Q: An arginine that hydrogen-bonds to the backbone of both antibody chains marks this site on a bacterial DUF4440 domain-containing protein. The binder is an Fv, numbered sequentially along each chain.

Target: MEPELILEPGLASLLDELRTLEDLYHAAFPDATLADFDRLVAPGFWETGATGRRYSRVFARQVLAQRPGRPDPGTWQTDQHHLQRVSEDVWLLTYRLRQPGRVTRRMTLWRREAGRWQAVYHQGTVVAG

Starting design: VH: QVQLQESGPGLVKPSQTLSLTCSFSGFSLNSLLLFLGWIRQPSGKGLEWLAYINKNNRKLYNPSLKSRLTISKDTSKNQVSLKITSVTAADTAVYFCARLDIEKGLYWGQGTLVTVSS VL: DIQMTQSTSSLSASVGDRVTITCRASQRISKYLAWYQQKPGKAVKLLIYYANKLESGVPSRFSGSGSGTDYTLTISSLQQEDFATYFCQQASISLSTFGQGTKLEIK

Co-folded model of the target and the binder:
């Protein structure tokens, strides 16, 4: 059976904070800049795309640099957000992303080190049927 | 040089809507990490955050007051505004505009006093 | 959720004294804590962030320390201009709560 994920008490604010930073990854929130990327993405970052291909930090940065400027309002939506603490400084954010013609589940490992948030790894998975 | 300047009505009658405007200069709202918003301090009491907004229009509201608050921004005028509906004497406070860097903390304006009285 | 408590509401000291102000969180906050100085009629000023990092332009006599739930602000040699109210804050966007403040007064 599918899990019932309940957010631990007291994490609603932190979830809001990490959802703000996650805007970096979504075309529906295209105001992310290369400065945001450079600030928020760890030097060793990499990601697995929703179809299983692996992308380097350099490639992810290039993709952001080439994005069109205007958002596609209302077509990309996220829900089913959950946040769990993995270690003292590392948090796992998971959610569902609805795009035209595709639903994916997403995860990002966020680390807060010396007061700075950095994404360490991101992964998408296509939801079949 | 970073500047935050609050503008408000000074005196508001109970049940009316309190409107505040903050004009900012010396920086741009150009990072996901930066928010503009409002904190208040009732006389002789502690500080209470109210609302924040970032460049992507992501809005954060203090849950205890959320139903009465509306934050908005006008990027062309370098302004952020707050409305508080249905005010009472409990809303009498100094209202500060603030810039929040989520990795550091707050840079504050000078504050503006708003008194709710008949 | 997280409450920030400054158990001392008022503290008297003399110029030249070493002063310590304390702040306790209701649960561990992993050094996500800031200190502010408030004087009447003046803008509130950030002193310390991430528990122990000094903000640019703040005199080196100010320092912060702590971990877990217990944090301190220290002024190593109190100056006349340091008489003010000091607040701690859990530095998170949506659950940013302030301590009640500690007023530092002339003895």
């Amino acid at each position: 059976m599918e899990p019932e994920l309940i957010l631990e008490p007291g994490l609603a604010s932190l979830l809001d904070e990490l959802r703000t930073l996650e805007d970096l990854y979504h075309a529906a929130f295209p105001d992310a800049t290369l400065a945001d990327f450079d600030r928020l993405v760890a030097p060793g970052f990499w990601e697995t795309g929703a179809t299983g291909r692996r992308y380097s930090r350099v490639f992810a940065r290039q993709v952001l640099a080439q994005r069109p400027g205007r958002p596609d309002p209302g077509t990309w939506q996220t829900d089913q957000h959950h946040l769990q603490r993995v270690s003292e400084d590392v948090w796992l954010l998971t959610y569902r992303l609805r795009q035209p013609g595709r639903v994916t589940r997403r995860m990002t490992l966020w680390r807060r080190e010396a007061g700075r948030w950095q994404a360490v790894y991101h992964q998408g998975t296509v939801v079949a049927g | 040089q970073v500047q935050l300047q609050e503008s408000g009505p000074g005196l508001v009658k109970p049940s009316q809507t309190l409107s505040l405007t903050c004009s900012f200069s010396g920086f741009s709202l150009n990072s996901l990490l930066l928010f503009l918003g409002w904190i208040r301090q009732p006389s002789g009491k502690g500080l209470e955050w109210l609302a924040y907004i970032n460049k992507n229009n992501r809005k954060l509201y203090n849950p205890s007051l959320k139903s009465r608050l509306t934050i908005s921004k006008d990027t062309s005028k370098n302004q952020v505004s707050l409305k508080i509906t249905s005010v009472t004497a409990a809303d009498t406070a100094v209202y500060f505009c603030a810039r929040l860097d989520i990795e550091k903390g707050l840079y504050w304006g000078q504050g503006t006093l708003v008194t709710v009285s008949s | 959720d997280i409450q920030m408590t400054q158990s001392t509401s008022s503290l008297s000291a003399s110029v030249g004294d070493r002063v310590t102000i304390t702040c306790r969180a209701s649960q561990r906050i992993s050094k996500y804590l800031a200190w502010y100085q408030q004087k009447p009629g003046k803008a509130v000023k950030l002193l310390i962030y991430y528990a122990n990092k000094l903000e640019s332009g703040v005199p080196s006599r100010f320092s912060g320390s702590g971990s877990g739930t217990d944090y301190t602000l220290t002024i190593s040699s109190l100056q006349q201009e340091d008489f003010a109210t000091y607040f701690c804050q859990q530095a998170s966007i949506s659950l940013s709560t302030f301590g009640q403040g500690t007023k530092l007064e002339i003895k």

How are its mutants judged?

A: Each is compared with the current lead. The structures are computed, and each mutation's effect is inferred from those models rather than measured.

Q: I only have budget for mutants that improve binding. Does heavy-chain N56T with light-chain S94Q qualify?

A: It doesn't; predicted binding is about flat, so the start remains the lead. The threonine turns a glancing contact with target D23 into a hydrogen bond, and heavy-chain L32 also settles against D23, without evident benefit. The glutamine, like the serine, only skims the target.

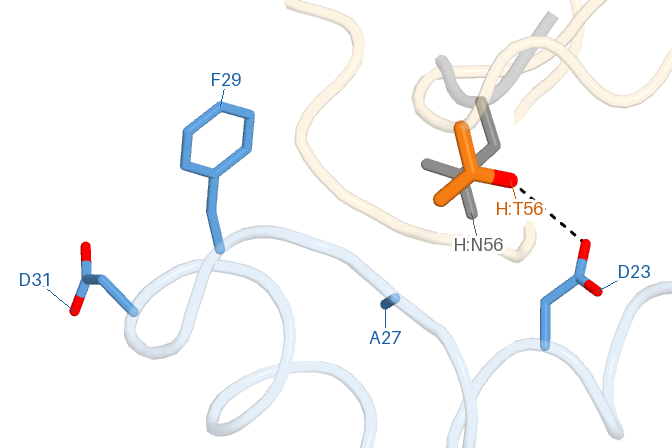
Heavy-chain N56T, with the old side chain gray, the new one orange, and target D23, F29 and D31 blue. Here and below, any dashes link polar atoms that lie close in one sampled model; the text counts only contacts that most of the models share.

Q: Does heavy-chain F35L with light-chain L95S gain or lose affinity?

A: It gains predicted affinity and becomes the current lead. The phenylalanine rests on target T20 and the original leucine on target S13, whereas neither replacement keeps a steady contact. Heavy-chain K55 also loses its packing against target D31. These losses don't explain the gain.

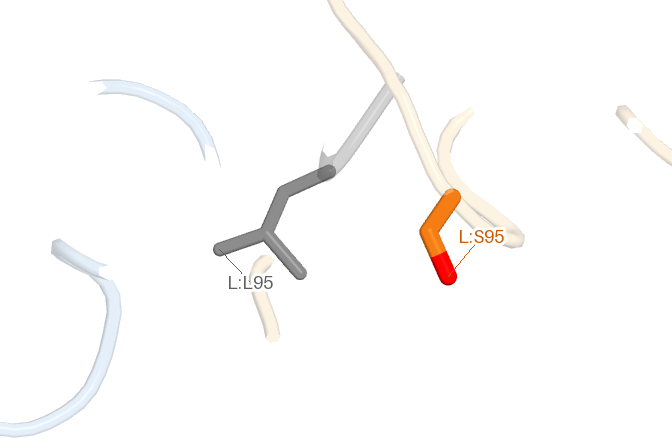
Light-chain L95S, with the old binder laid onto the new pose and no target residue close enough to draw.

Q: Is binding worse or better with heavy-chain N54L and light-chain I93P?

A: Far worse in the prediction, which finds no reliable placement for the antibody. In the lead, the asparagine only brushes target T20, while the isoleucine lies against target E17. Proline may sacrifice that packing and distort CDR-L3.

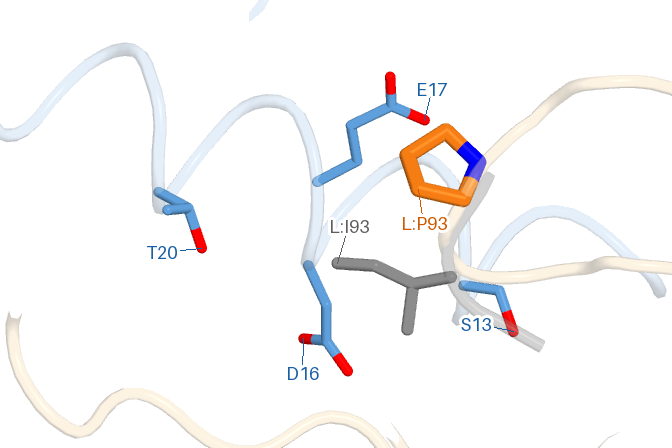
Light-chain I93P beside target S13, D16, E17 and T20.

Q: Is complex formation favoured or disfavoured by heavy-chain I102Y with light-chain K53Y?

A: Strongly disfavoured, as modelled. The isoleucine fits against target E17 and L21; its replacement keeps only L21, perhaps because the ring fits less well. The light-chain tyrosine loses the lysine's faint contact with target A114, though heavy-chain K55 regains packing against target D31.

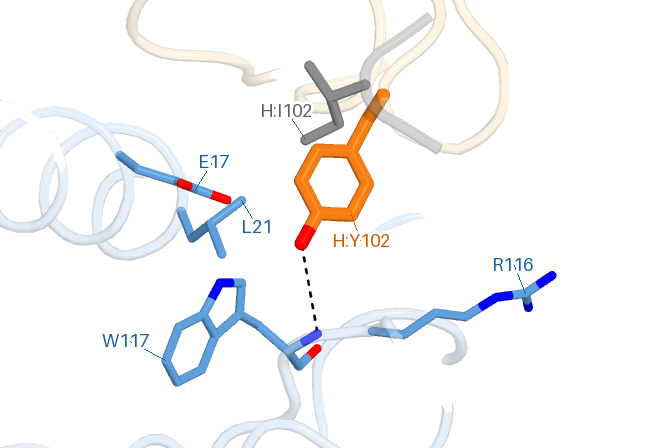
Heavy-chain I102Y near target E17, L21 and W117, with the old binder laid onto the new pose.

Q: Does heavy-chain L33N with light-chain S92T earn a place in my budget?

A: It doesn't; predicted binding drops sharply and the pose becomes uncertain. The leucine nestles against target R39 and L40, whose hydrocarbon portions probably suit polar asparagine poorly. The serine only grazes target S13, E17 and R112, but its replacement could contribute too.

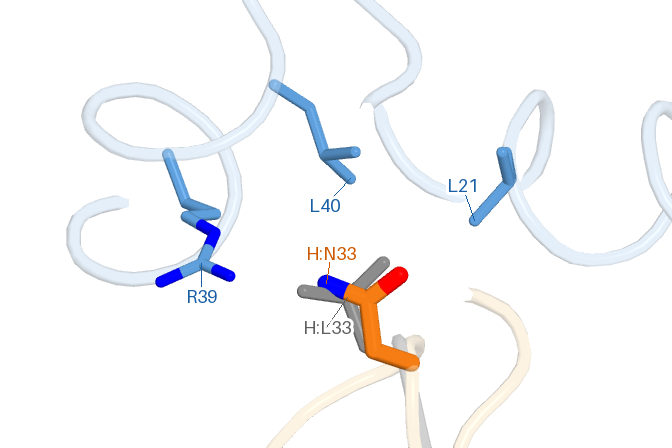
Heavy-chain L33N, overlaid on the earlier pose, near target L21, R39 and L40.

Q: Do heavy-chain R58W and E103I gain or lose affinity?

A: They lose a great deal of predicted affinity, leaving no dependable pose. The arginine forms a salt bridge with target D23, and the glutamate bridges to target R39 while leaning on R116. Neither uncharged replacement can supply such a pairing, which likely matters.

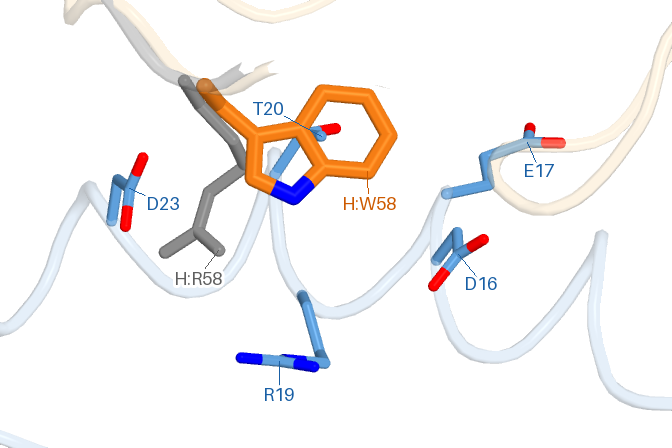
Heavy-chain R58W, overlaid on the earlier pose, near target R19, T20 and D23.

Q: Is binding worse or better with heavy-chain S31N and light-chain I93L?

A: Much worse, by prediction, with no settled complex. The serine lightly touches target D36, and the isoleucine sits against target E17. Leucine is similarly hydrophobic, so branching may matter, unless the asparagine is responsible.

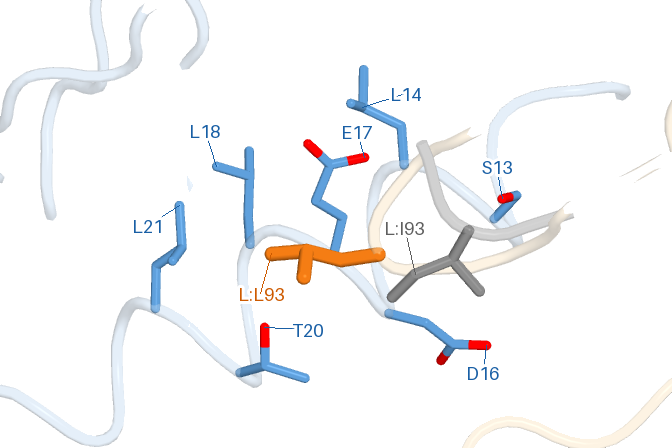
Light-chain I93L, overlaid on the earlier pose, near target S13, E17 and T20.

Q: Do heavy-chain L29F and L106Q favour or disfavour the complex?

A: They heavily disfavour it in the model, and the docking is unreliable. Neither leucine steadily touches the target, so contacts offer no explanation. Both may support the binding loops from within.

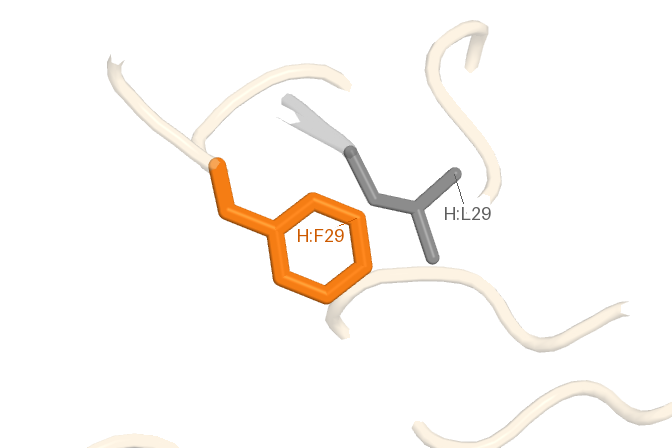
Heavy-chain L29F, with no target residue close enough to draw.

Q: Do heavy-chain L33V and E103T qualify as an improvement?

A: They don't; expected binding falls steeply, without a trustworthy pose. Valine has less reach toward target R39 and L40, and threonine cannot replace the salt bridge to R39. Together they plausibly loosen the hold on that arginine.

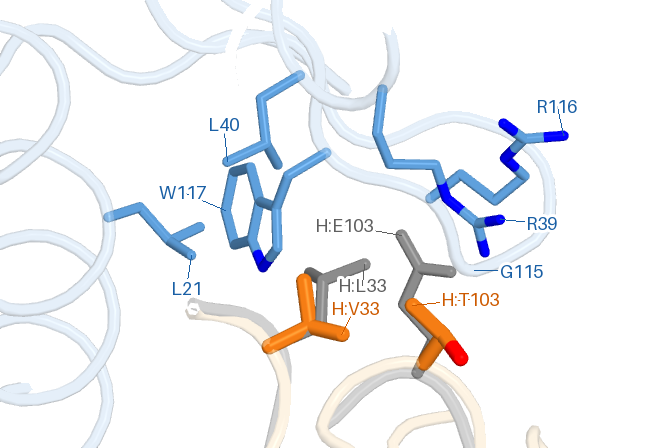
Heavy-chain L33V and E103T, overlaid on the earlier pose, near target R39, L40 and R116.

Q: Is affinity gained or lost with heavy-chain L35F and L60F?

A: Predicted affinity is gained, and both mutations carry forward. Restoring heavy-chain F35 recovers packing against target T20, while heavy-chain F60 covers target D16 as the leucine does. Light-chain S94 adds a hydrogen bond to target S13. The rings may cover this helix well together, but the earlier gain without F35 cautions against crediting it alone.

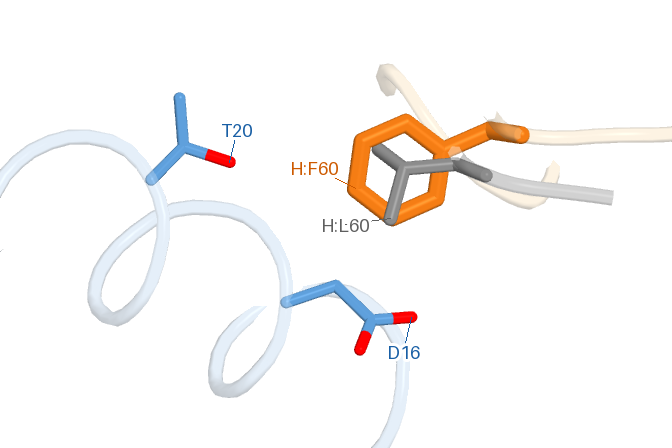
Heavy-chain L60F beside target D16 and T20.

Q: Is binding worse or better with heavy-chain K55N and light-chain Y32K?

A: Better, as predicted, making this the current lead. The asparagine gives up a salt bridge to target D36 and merely brushes D31. The new lysine trades the tyrosine's packing and hydrogen bond with target R112 for a salt bridge to target E17, so positive charge may suit that acidic helix. Heavy-chain E103 gains packing against target R39, while heavy-chain L32 loses target L21 and L40, and heavy-chain I102 loses target E17. The two mutations' effects can't be separated.

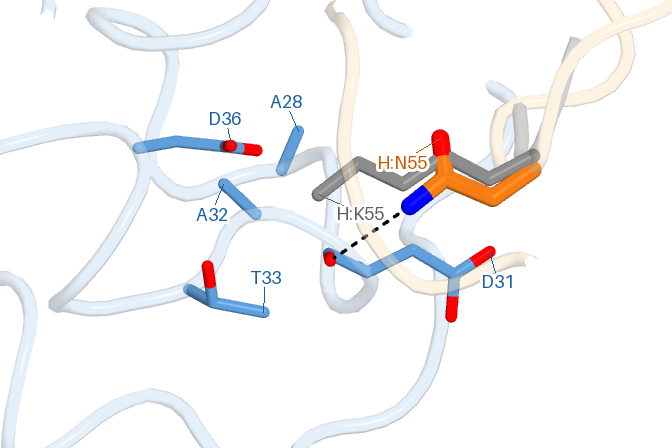
Heavy-chain K55N near target D31, T33 and D36.

Q: Is complex formation favoured or disfavoured by light-chain Y50H and I93R?

A: Strongly disfavoured in the prediction, with no clear binding arrangement. The tyrosine lies over target A114 and G115, a loop that histidine may cover less well. Arginine could in principle pair with target E17, but nothing suggests that this replaces the isoleucine's packing.

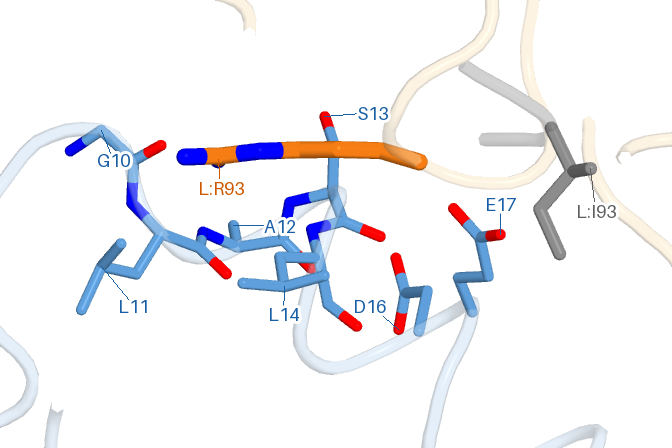
Light-chain I93R, overlaid on the earlier pose, near target S13, D16 and E17.

Q: Does heavy-chain N55H with light-chain I93N merit my budget?

A: It doesn't; computed binding goes far down. The histidine meets target F29, and the new asparagine keeps the contact with target E17 while hydrogen-bonding to T20. However, heavy-chain E103 loses packing against target R39, and light-chain S94 loses a hydrogen bond to target D16. Those losses may outweigh the additions.

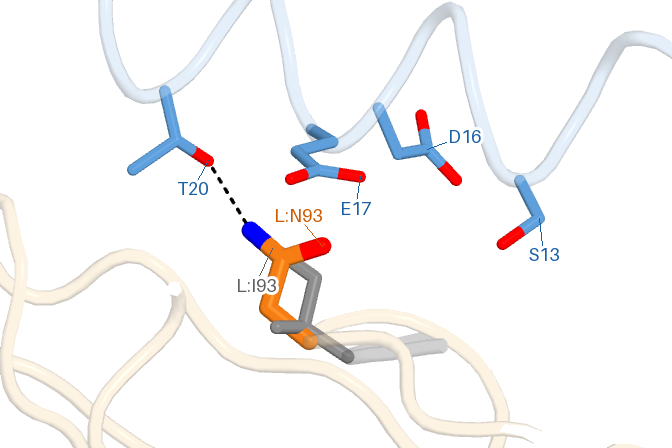
Light-chain I93N beside target D16, E17 and T20.

Q: Does heavy-chain S31K with light-chain I93Q gain or lose affinity?

A: It loses predicted affinity heavily, and its placement is doubtful. In the current lead, the serine hydrogen-bonds to target D36, and lysine may be too long there despite its complementary charge. Glutamine puts a polar group where the isoleucine meets target E17.

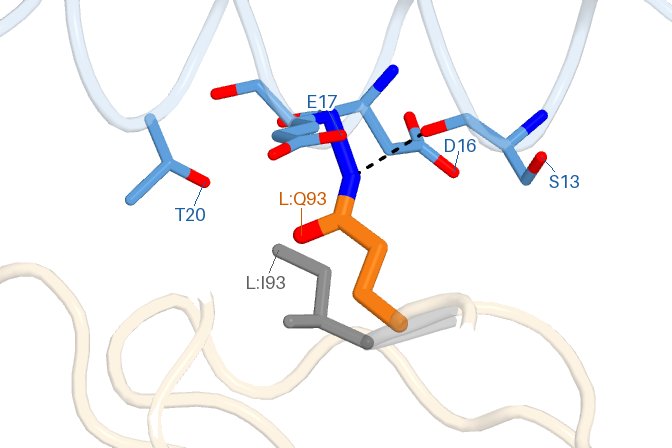
Light-chain I93Q beside target S13, D16, E17 and T20.

Q: Is binding worse or better with heavy-chain L32Y and light-chain Y50V?

A: Far worse, as computed. The leucine contacts target D23 and L24, and its backbone hydrogen-bonds to target D36. Tyrosine spreads further, reaching target T20, F29 and A32 and bonding to the backbone of target L21, but loses the D36 hydrogen bond. The valine keeps target G115 and loses A114. Wider contact need not mean better fit.

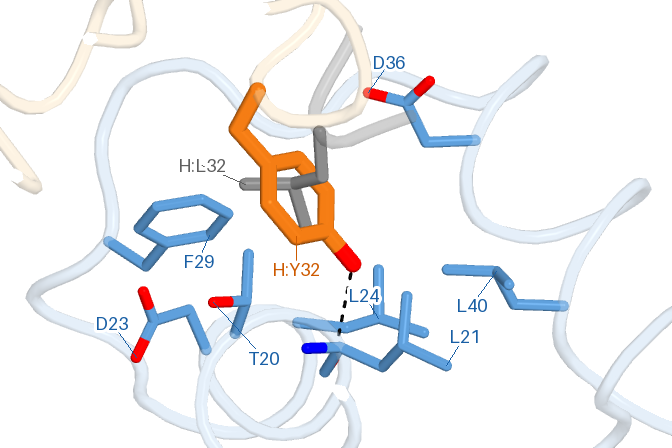
Heavy-chain L32Y among target L21, D23, L24, F29 and D36.

Q: Do heavy-chain N55K and R58Y favour or disfavour the complex?

A: They greatly disfavour the modelled complex. Lysine restores its salt bridge to target D36 and hydrogen bond to the D31 backbone, while tyrosine replaces the salt bridge to target D23 with packing against D23 and L24. The pose shifts: heavy-chain L32 moves from target D23 and L24 to A28 and A32, and heavy-chain F35 from target T20 to L24. The arginine may keep the antibody aligned along this helix.

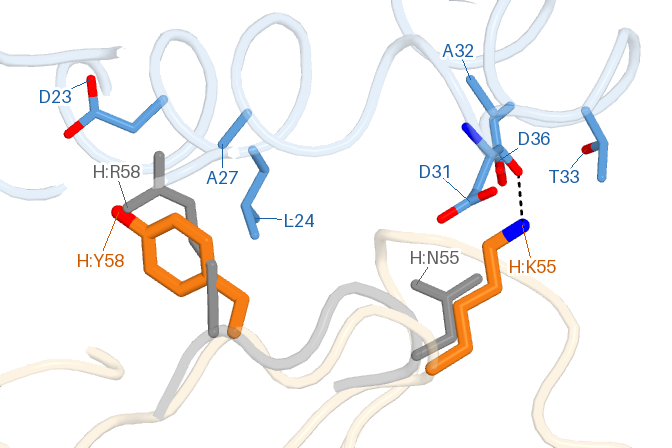
Heavy-chain N55K and R58Y near target D23, L24, D31 and D36, with the old binder laid onto the new pose.

Q: Which design ranks highest?

A: The one with heavy-chain K55N and L60F plus light-chain Y32K and L95S. It is predicted to bind far better than the start, with a confidently modelled interface.

Its sequence: VH: QVQLQESGPGLVKPSQTLSLTCSFSGFSLNSLLLFLGWIRQPSGKGLEWLAYINNNNRKFYNPSLKSRLTISKDTSKNQVSLKITSVTAADTAVYFCARLDIEKGLYWGQGTLVTVSS VL: DIQMTQSTSSLSASVGDRVTITCRASQRISKKLAWYQQKPGKAVKLLIYYANKLESGVPSRFSGSGSGTDYTLTISSLQQEDFATYFCQQASISSSTFGQGTKLEIK

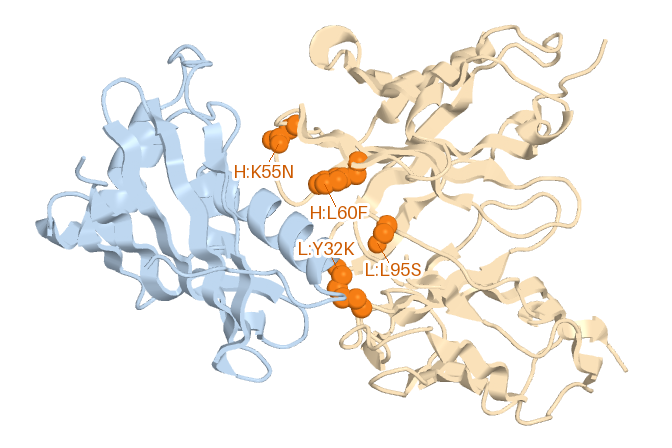
The whole final complex, with the target pale blue, the binder pale orange and side chains that differ from the start as orange spheres.

Q: What does this target want from a binder?

A: The predictions favour matched charges: heavy-chain R58 against target D23, heavy-chain E103 against target R39 and R116, and light-chain K32 against target E17. They favour aliphatic packing from heavy-chain L32 on target L24, heavy-chain L33 on target R39, and light-chain I93 on target E17. Aromatic heavy-chain F35 and F60 cover target T20 and D16, light-chain Y50 covers target A114 and G115, and small, polar heavy-chain S31 bonds to target D36.

Because the mutations come in pairs, each position's role is an inference. Still, the predictions argue against removing the charges of heavy-chain R58 or E103, putting tyrosine at heavy-chain 32 or 102, or shrinking heavy-chain L33 or light-chain Y50. Most consistently, they favour keeping light-chain I93: every mutant that replaces it, even with leucine, ranks far worse.